# Side-chain preferences of a minibinder against the penicillinase repressor

The target is the bacterial penicillinase repressor.

Target sequence: MANKQVEISMAEWDVMNIIWGKKSVSANEIVVEIQKYKEVSDKTIRTLITRLYKKEIIKRYKSENIYFYSSNIKEDDIKMKTAKTFLNKLYGGDMKSLVLNFAKNEELNNKEIEELRDILNDISKK

Starting binder sequence: QPLNPELVEIADFFAQILGPSDPDARETVERYLAARRRGDPTREEAREMVLAFFEYLRRLARQ

A model of the two together, with the target as the first chain:
């Protein structure tokens, strides 16, 4: 997917996380796994799987008359990009504001603030 | 200390994106999502979720 910007809806993230976690997985198993923690219909989950497949975000192969799905995109790349986009929208592209907000509200101690600053510096270099 | 709504908003987003697939963060994500099904998270649950995601991002940046 290096040549096209990928967009994954919030509902589709549940499907992608199951696929990345299991590497290759049937639609039935995706449904079972999501329903362990969400009240959502089989039909809705299968629709999400089909949308991801039609967007070429996932691929499939057939084995013993069952389709198995795997990802076309690298989990780490898209999660990093999505996190950066979210944080930029929330803090106007100024990640220092995030650190100051946590410090202001005493959410983190001084050691944790320093670690967060280091993390944000590492993220911005990439 | 009072629950910061901004912390919860960030934790919710990070929990959804990270999901239970990362072995190092899996327990924290599952605990957070369970708390959210019951209602508001505790401050500590939201804090732990946010820190777990930033630690995940750090691991990615250093690969």
């Amino acid at each position: 997917m290096a040549n096209k910007q990928v967009e994954i809806s919030m509902a589709e993230w549940d499907v992608m996380n199951i696929i990345w976690g299991k590497k290759s997985v049937s639609a039935n198993e995706i449904v079972v796994e999501i329903q362990k923690y969400k009240e959502v219909s089989d039909k809705t989950i299968r629709t999400l799987i089909t949308r991801l497949y039609k967007k070429e975000i996932i691929k499939r192969y057939k084995s013993e008359n069952i389709y198995f799905y795997s990802s076309n995109i690298k989990e780490d790349d898209i999660k990093m990009k999505t996190a950066k986009t979210f944080l930029n929208k929330l803090y106007g592209g100024d990640m220092k504001s995030l650190v100051l907000n946590f410090a202001k509200n005493e959410e983190l101690n001084n050691k944790e603030i320093e670690e967060l600053r280091d993390i944000l510096n590492d993220i911005s270099k990439k | 200390q009072p629950l910061n709504p901004e912390l919860v908003e960030i934790a919710d987003f990070f929990a959804q994106i990270l999901g239970p697939s990362d072995p190092d963060a899996r327990e924290t994500v599952e605990r957070y999502l369970a708390a959210r099904r019951r209602g508001d998270p505790t401050r500590e649950e939201a804090r732990e979720m946010v820190l777990a995601f930033f630690e995940y991002l750090r691991r990615l940046a250093r690969q």

All structures and effects on binding described here are computed predictions, not measurements.

## 1. Positions 37 and 58

The first mutant changes the binder's R to V at position 37 and R to I at position 58, and it scores below the starting design, which remains the incumbent. Valine in helix 2 cannot form the hydrogen bond that R37 donates to the backbone of target Y37. In helix 3, I58 still rests against target I119. The missing hydrogen bond is a plausible cost, although the mutations are not tested separately.

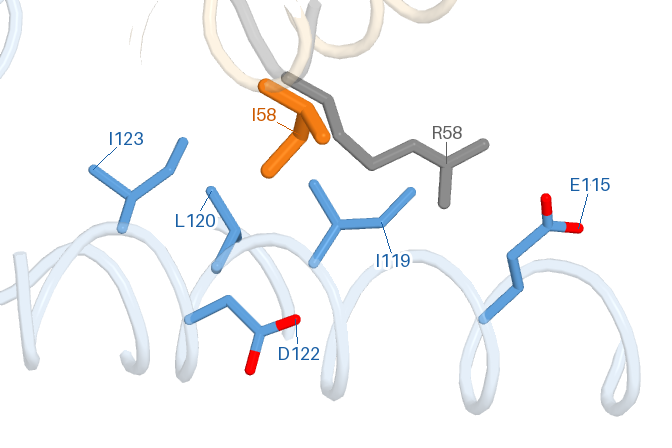
R to I at position 58 near target E115, I119 and D122, with the old side chain gray, the new one orange and target residues blue. Each close-up shows one of several predicted models, with close polar atoms joined by dashes; the description keeps to bonds found in a majority of the models.

## 2. Position 57

Changing L to I at position 57 is predicted to destabilize the complex, so the incumbent stays. This helix 3 leucine reaches target M80, A83 and I123, whereas isoleucine meets only M80. The two side chains are equal in size and similarly hydrophobic, which suggests that shape matters: branching next to the backbone seems to suit this patch less well.

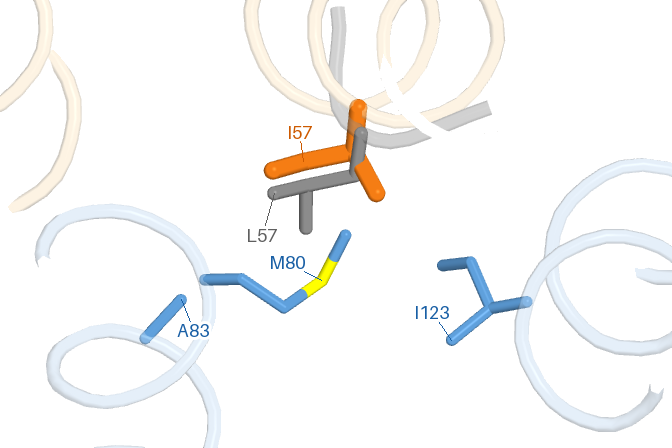
L to I at position 57, with target M80, A83 and I123.

## 3. Positions 7, 43, 53 and 54

This mutant combines L to R at position 7, R to K at position 43, F to H at position 53 and F to L at position 54. It is expected to be a far weaker binder and is discarded.

In helix 3, F54 spans target L87, L98, L116, I119 and L120, but leucine retains only L116 and I119. H53 merely grazes target A83, and K43 lacks arginine's salt bridge to target E107. R7 forms its own bridge to E107, which apparently cannot offset the lost hydrophobic packing.

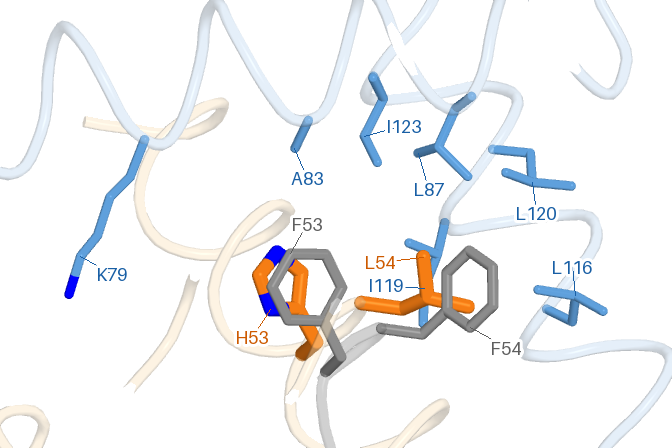
F to L at position 54 and F to H at position 53, with target A83, L87, L116, I119 and L120.

## 4. Positions 6 and 13

With E to M at position 6 and F to L at position 13, both in helix 1, the mutant comes out far behind in the prediction and is dropped. M6 stays against target Y91 but lacks glutamate's hydrogen bonds to target Y91 and N101. The smaller L13 keeps target F86 while losing M10 and T82. Either the polar or the packing loss could dominate.

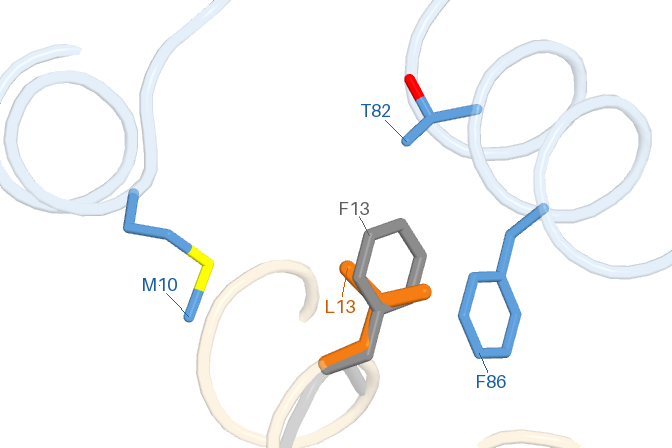
F to L at position 13, with target M10, T82 and F86.

## 5. Positions 43, 54, 57 and 62

Helix 3 receives R to A at position 43, F to Q at position 54, L to F at position 57 and R to W at position 62. The calculation strongly disfavors the set, and none is kept.

A43 and W62 give up salt bridges to target E107 and D122, respectively. Q54 hydrogen-bonds to target E115 but leaves L87, L98 and L120, probably a poor exchange on so nonpolar a surface. Despite its bulk, F57 misses target I123.

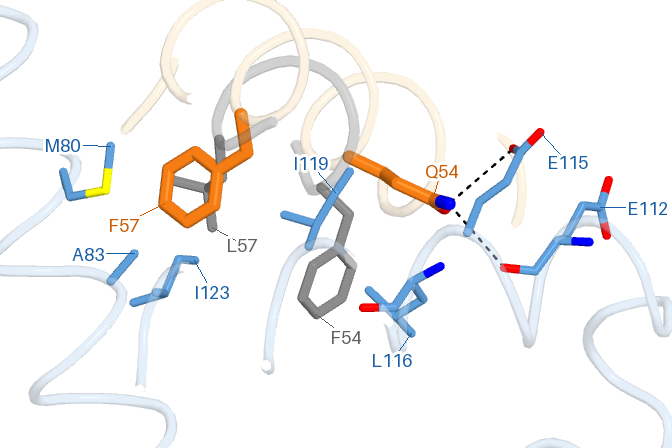
F to Q at position 54 and L to F at position 57, with target M80, A83, E115, L116 and I119.

## 6. Positions 6, 14, 37 and 53

Here the mutations are E to H at position 6, F to I at position 14, R to P at position 37 and F to L at position 53. The mutant scores far below the incumbent and is set aside.

H6 touches target L90 instead of hydrogen-bonding to Y91 and N101. I14 loses the ring's contacts with target F86 and L87, and L53 only brushes target A83 and L87. Proline removes the bond to target Y37 and may also strain helix 2.

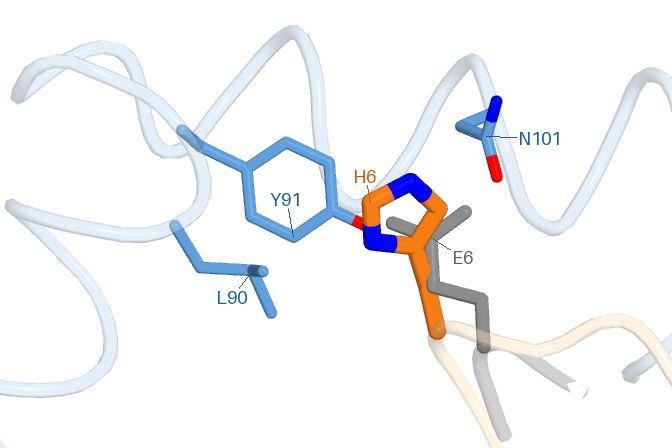
E to H at position 6, with target L90, Y91 and N101.

## 7. Position 33

A single mutation, L to R at position 33, is predicted to stabilize the complex, and this mutant becomes the incumbent. The helix 2 leucine has no consistent partner on the target, whereas arginine lies against target Y37. Its greater reach probably lets it extend the interface, and arginine is generally well suited to aromatic neighbors.

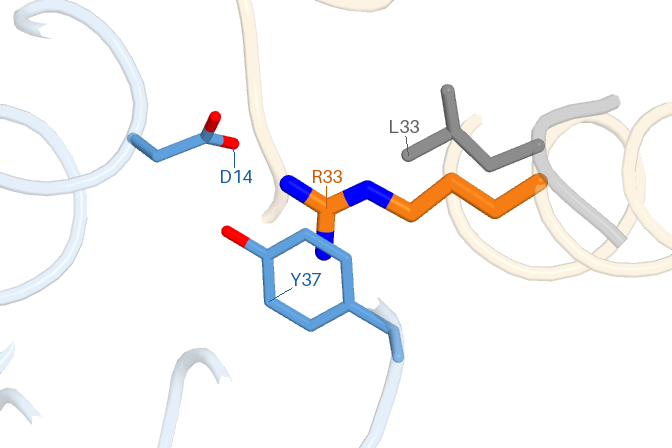
L to R at position 33, with target D14 and Y37.

## 8. Positions 13, 17, 54 and 62

The next mutant carries F to S at position 13, I to V at position 17, F to V at position 54 and R to Y at position 62. It falls far behind in the prediction and is not retained.

The binder cannot be placed reliably, so its new contacts are unknown. In the incumbent, F13 and F54 cover hydrophobic patches, I17 lies against target W13 and T82, and R62 pairs with target D122. Shrinking both aromatic residues may remove too much anchoring surface.

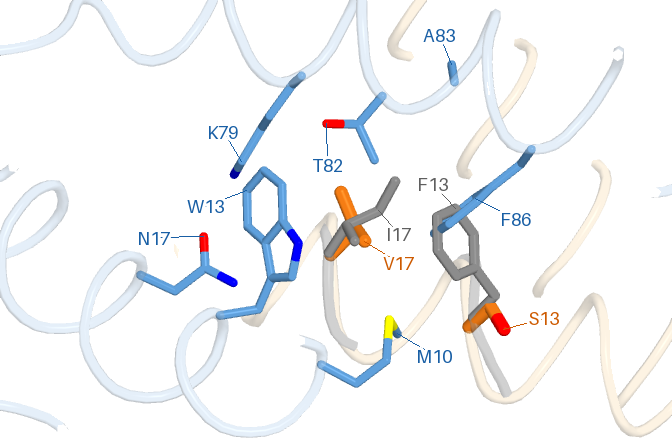
I to V at position 17 and F to S at position 13, with target M10, W13, T82 and F86.

## 9. Positions 16 and 60

Q to F at position 16, paired with L to H at position 60, is expected to give a weaker binder, leaving the incumbent in place. In helix 1, Q16 hydrogen-bonds to target D14 and the backbone of M10. Phenylalanine preserves the packing against target M10 and W13 but cannot supply those bonds. H60 keeps target D76 while losing M80. Both substitutions may therefore be poorer chemical matches.

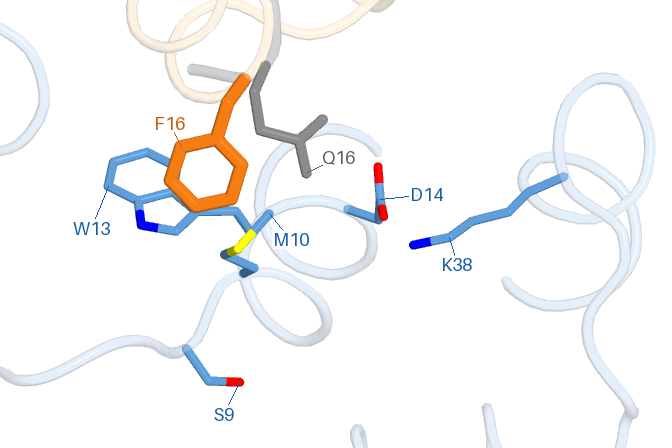
Q to F at position 16, with target M10, W13 and D14.

## 10. Positions 6, 18, 33 and 54

This mutant introduces E to Q at position 6, L to V at position 18, R to M at position 33 and F to S at position 54. It is predicted to destabilize the complex greatly and is rejected.

The small, polar S54 only skims target L116 and I119, and Q6 trades hydrogen bonds to target Y91 and N101 for contact with L98. V18 and M33 keep their predecessors' partners, making positions 54 and 6 the likelier causes.

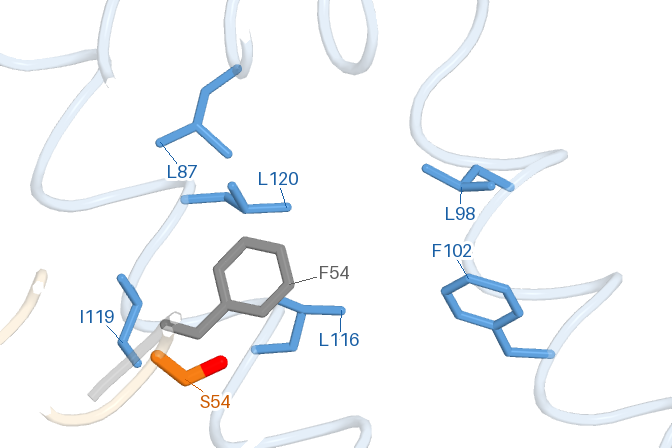
F to S at position 54, with target L87, L98, L116, I119 and L120.

## 11. Position 18

L to W at position 18 scores about level with the incumbent and is not adopted. This helix 1 residue hydrogen-bonds to target K79 through its backbone, which may explain the tolerance for a larger side chain. Elsewhere, gains and losses appear to balance: binder R33 forms a salt bridge with target D14, for example, while binder Y56 loses its hydrogen bond to target D76.

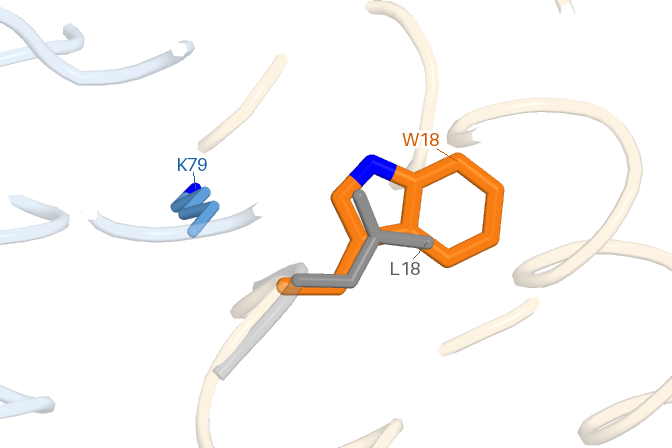
L to W at position 18, with target K79.

## 12. Positions 55 and 60

Together, E to R at position 55 and L to V at position 60 are favored by the calculation, and both helix 3 mutations enter the incumbent. E55 places a negative charge near target E115, whereas arginine lies against that glutamate and forms a salt bridge. V60 preserves contact with target D76 and M80, and binder R58 gains a bridge to target D122. Replacing repulsion with attraction is the likeliest explanation, though neither mutation is tested alone.

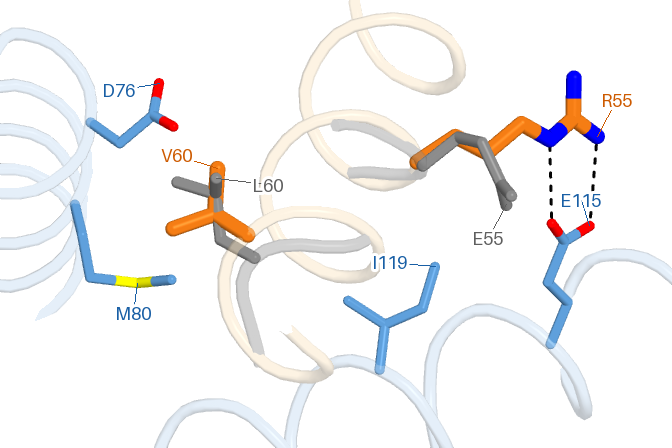
L to V at position 60 and E to R at position 55, with target D76, M80, E115 and I119.

## 13. Positions 17 and 27

I to V at position 17 with E to D at position 27 leaves predicted binding essentially unchanged, and the incumbent stands. In helix 1, valine retains packing against target W13 and K79 but loses T82 and the backbone hydrogen bond to K79. Position 27, in helix 2, has no persistent target contact with either acid.

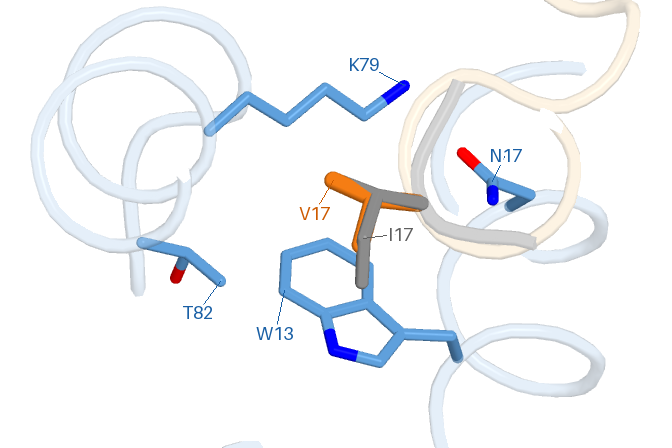
I to V at position 17, with target W13, N17, K79 and T82.

## 14. Positions 17 and 34

When I to V at position 17 accompanies A to D at position 34, the mutant comes out about even in the prediction and is not carried forward. V17 again loses target T82, this time keeping its backbone bonds to target N17 and K79. Position 34, in helix 2, stays clear of the interface. The contact between binder residue 17 and target T82 thus seems dispensable.

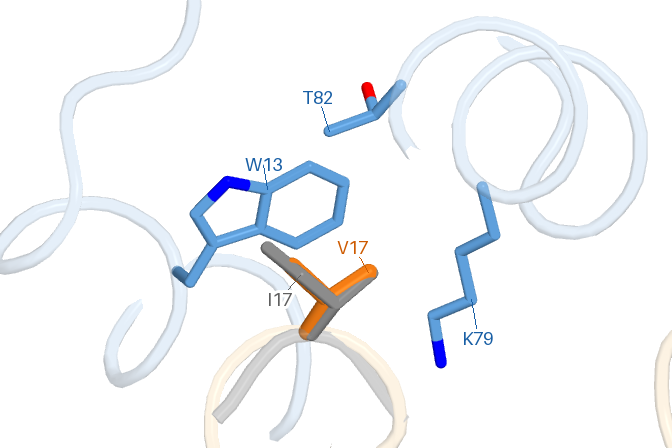
I to V at position 17, with target W13, K79 and T82.

## 15. Position 57

The mutant with L to D at position 57 scores below the incumbent and is discarded. Aspartate keeps target M80 and reaches M95 but loses A83 and I123. Like isoleucine earlier, it fails to reproduce leucine's packing, and placing a carboxylate among nonpolar residues probably adds a desolvation cost.

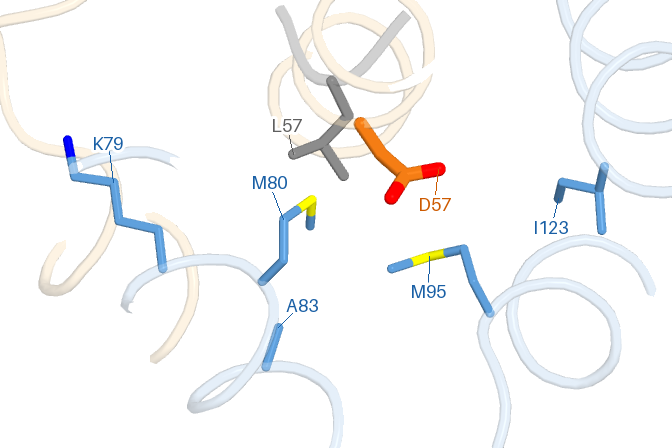
L to D at position 57, with target M80, A83, M95 and I123.

## 16. Positions 7, 9, 17 and 40

This mutant has L to F at position 7, E to R at position 9, I to V at position 17 and D to E at position 40. It is expected to be a stronger binder and replaces the incumbent.

In helix 1, F7 meets target F102 and E107 as leucine does, perhaps with a better aromatic fit. Neither R9 nor the loop residue E40 engages the target consistently, and V17 again loses target T82. Binder R58 switches its salt bridge from target D122 to E115. These contacts do not clearly explain the gain.

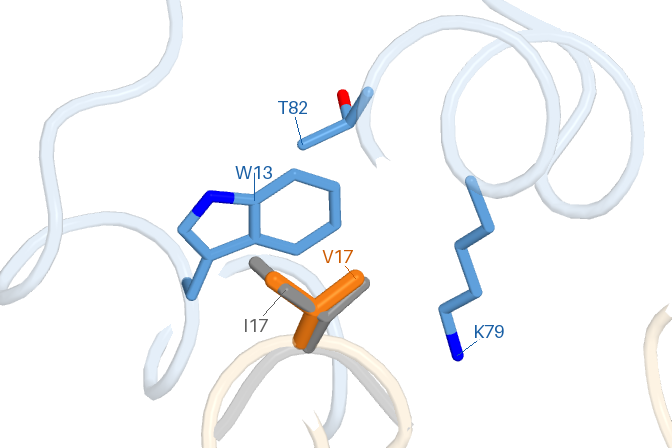
I to V at position 17, beside target W13, K79 and T82.

## The resulting design and the target's preferences

Mutant 16 is the best design overall and scores far above the start, carrying F7, R9, V17, R33, E40, R55 and V60.

Final binder sequence: QPLNPEFVRIADFFAQVLGPSDPDARETVERYRAARRRGEPTREEAREMVLAFFRYLRRVARQ

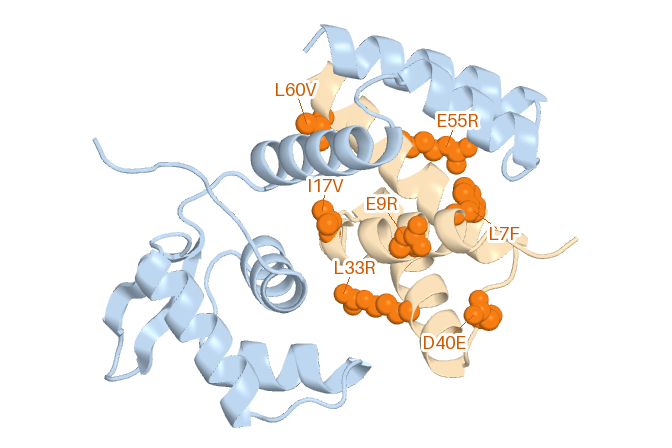
The final complex, with the target pale blue, the binder pale orange and side chains that differ from the start as orange spheres.

The predictions favor a hydrophobic face built from binder helices 1 and 3. They prefer a large aromatic residue at position 54, against target L87, L116, I119 and L120. Every mutant with a smaller residue there falls far behind, although each has other mutations too. With the same caveat, phenylalanine is preferred at positions 13 and 14, by target F86, and at 53, by target A83. Single mutations support leucine at 57 over isoleucine or aspartate.

Around this face, the favored designs keep the hydrogen bonds of E6 to target Y91 and of Q16 to target M10 and D14. They place arginine at 33 against target Y37, and arginines at 47, 55, 58 and 62 opposite the target's acidic E112, E115 and D122. Phenylalanine is accommodated at 7, valine at 17 and 60, and tryptophan at 18.

The predictions argue against shrinking the aromatic anchors, putting polar side chains at 54 or 57, removing the hydrogen-bonding groups at 6 and 16, or facing target E115 with another acid.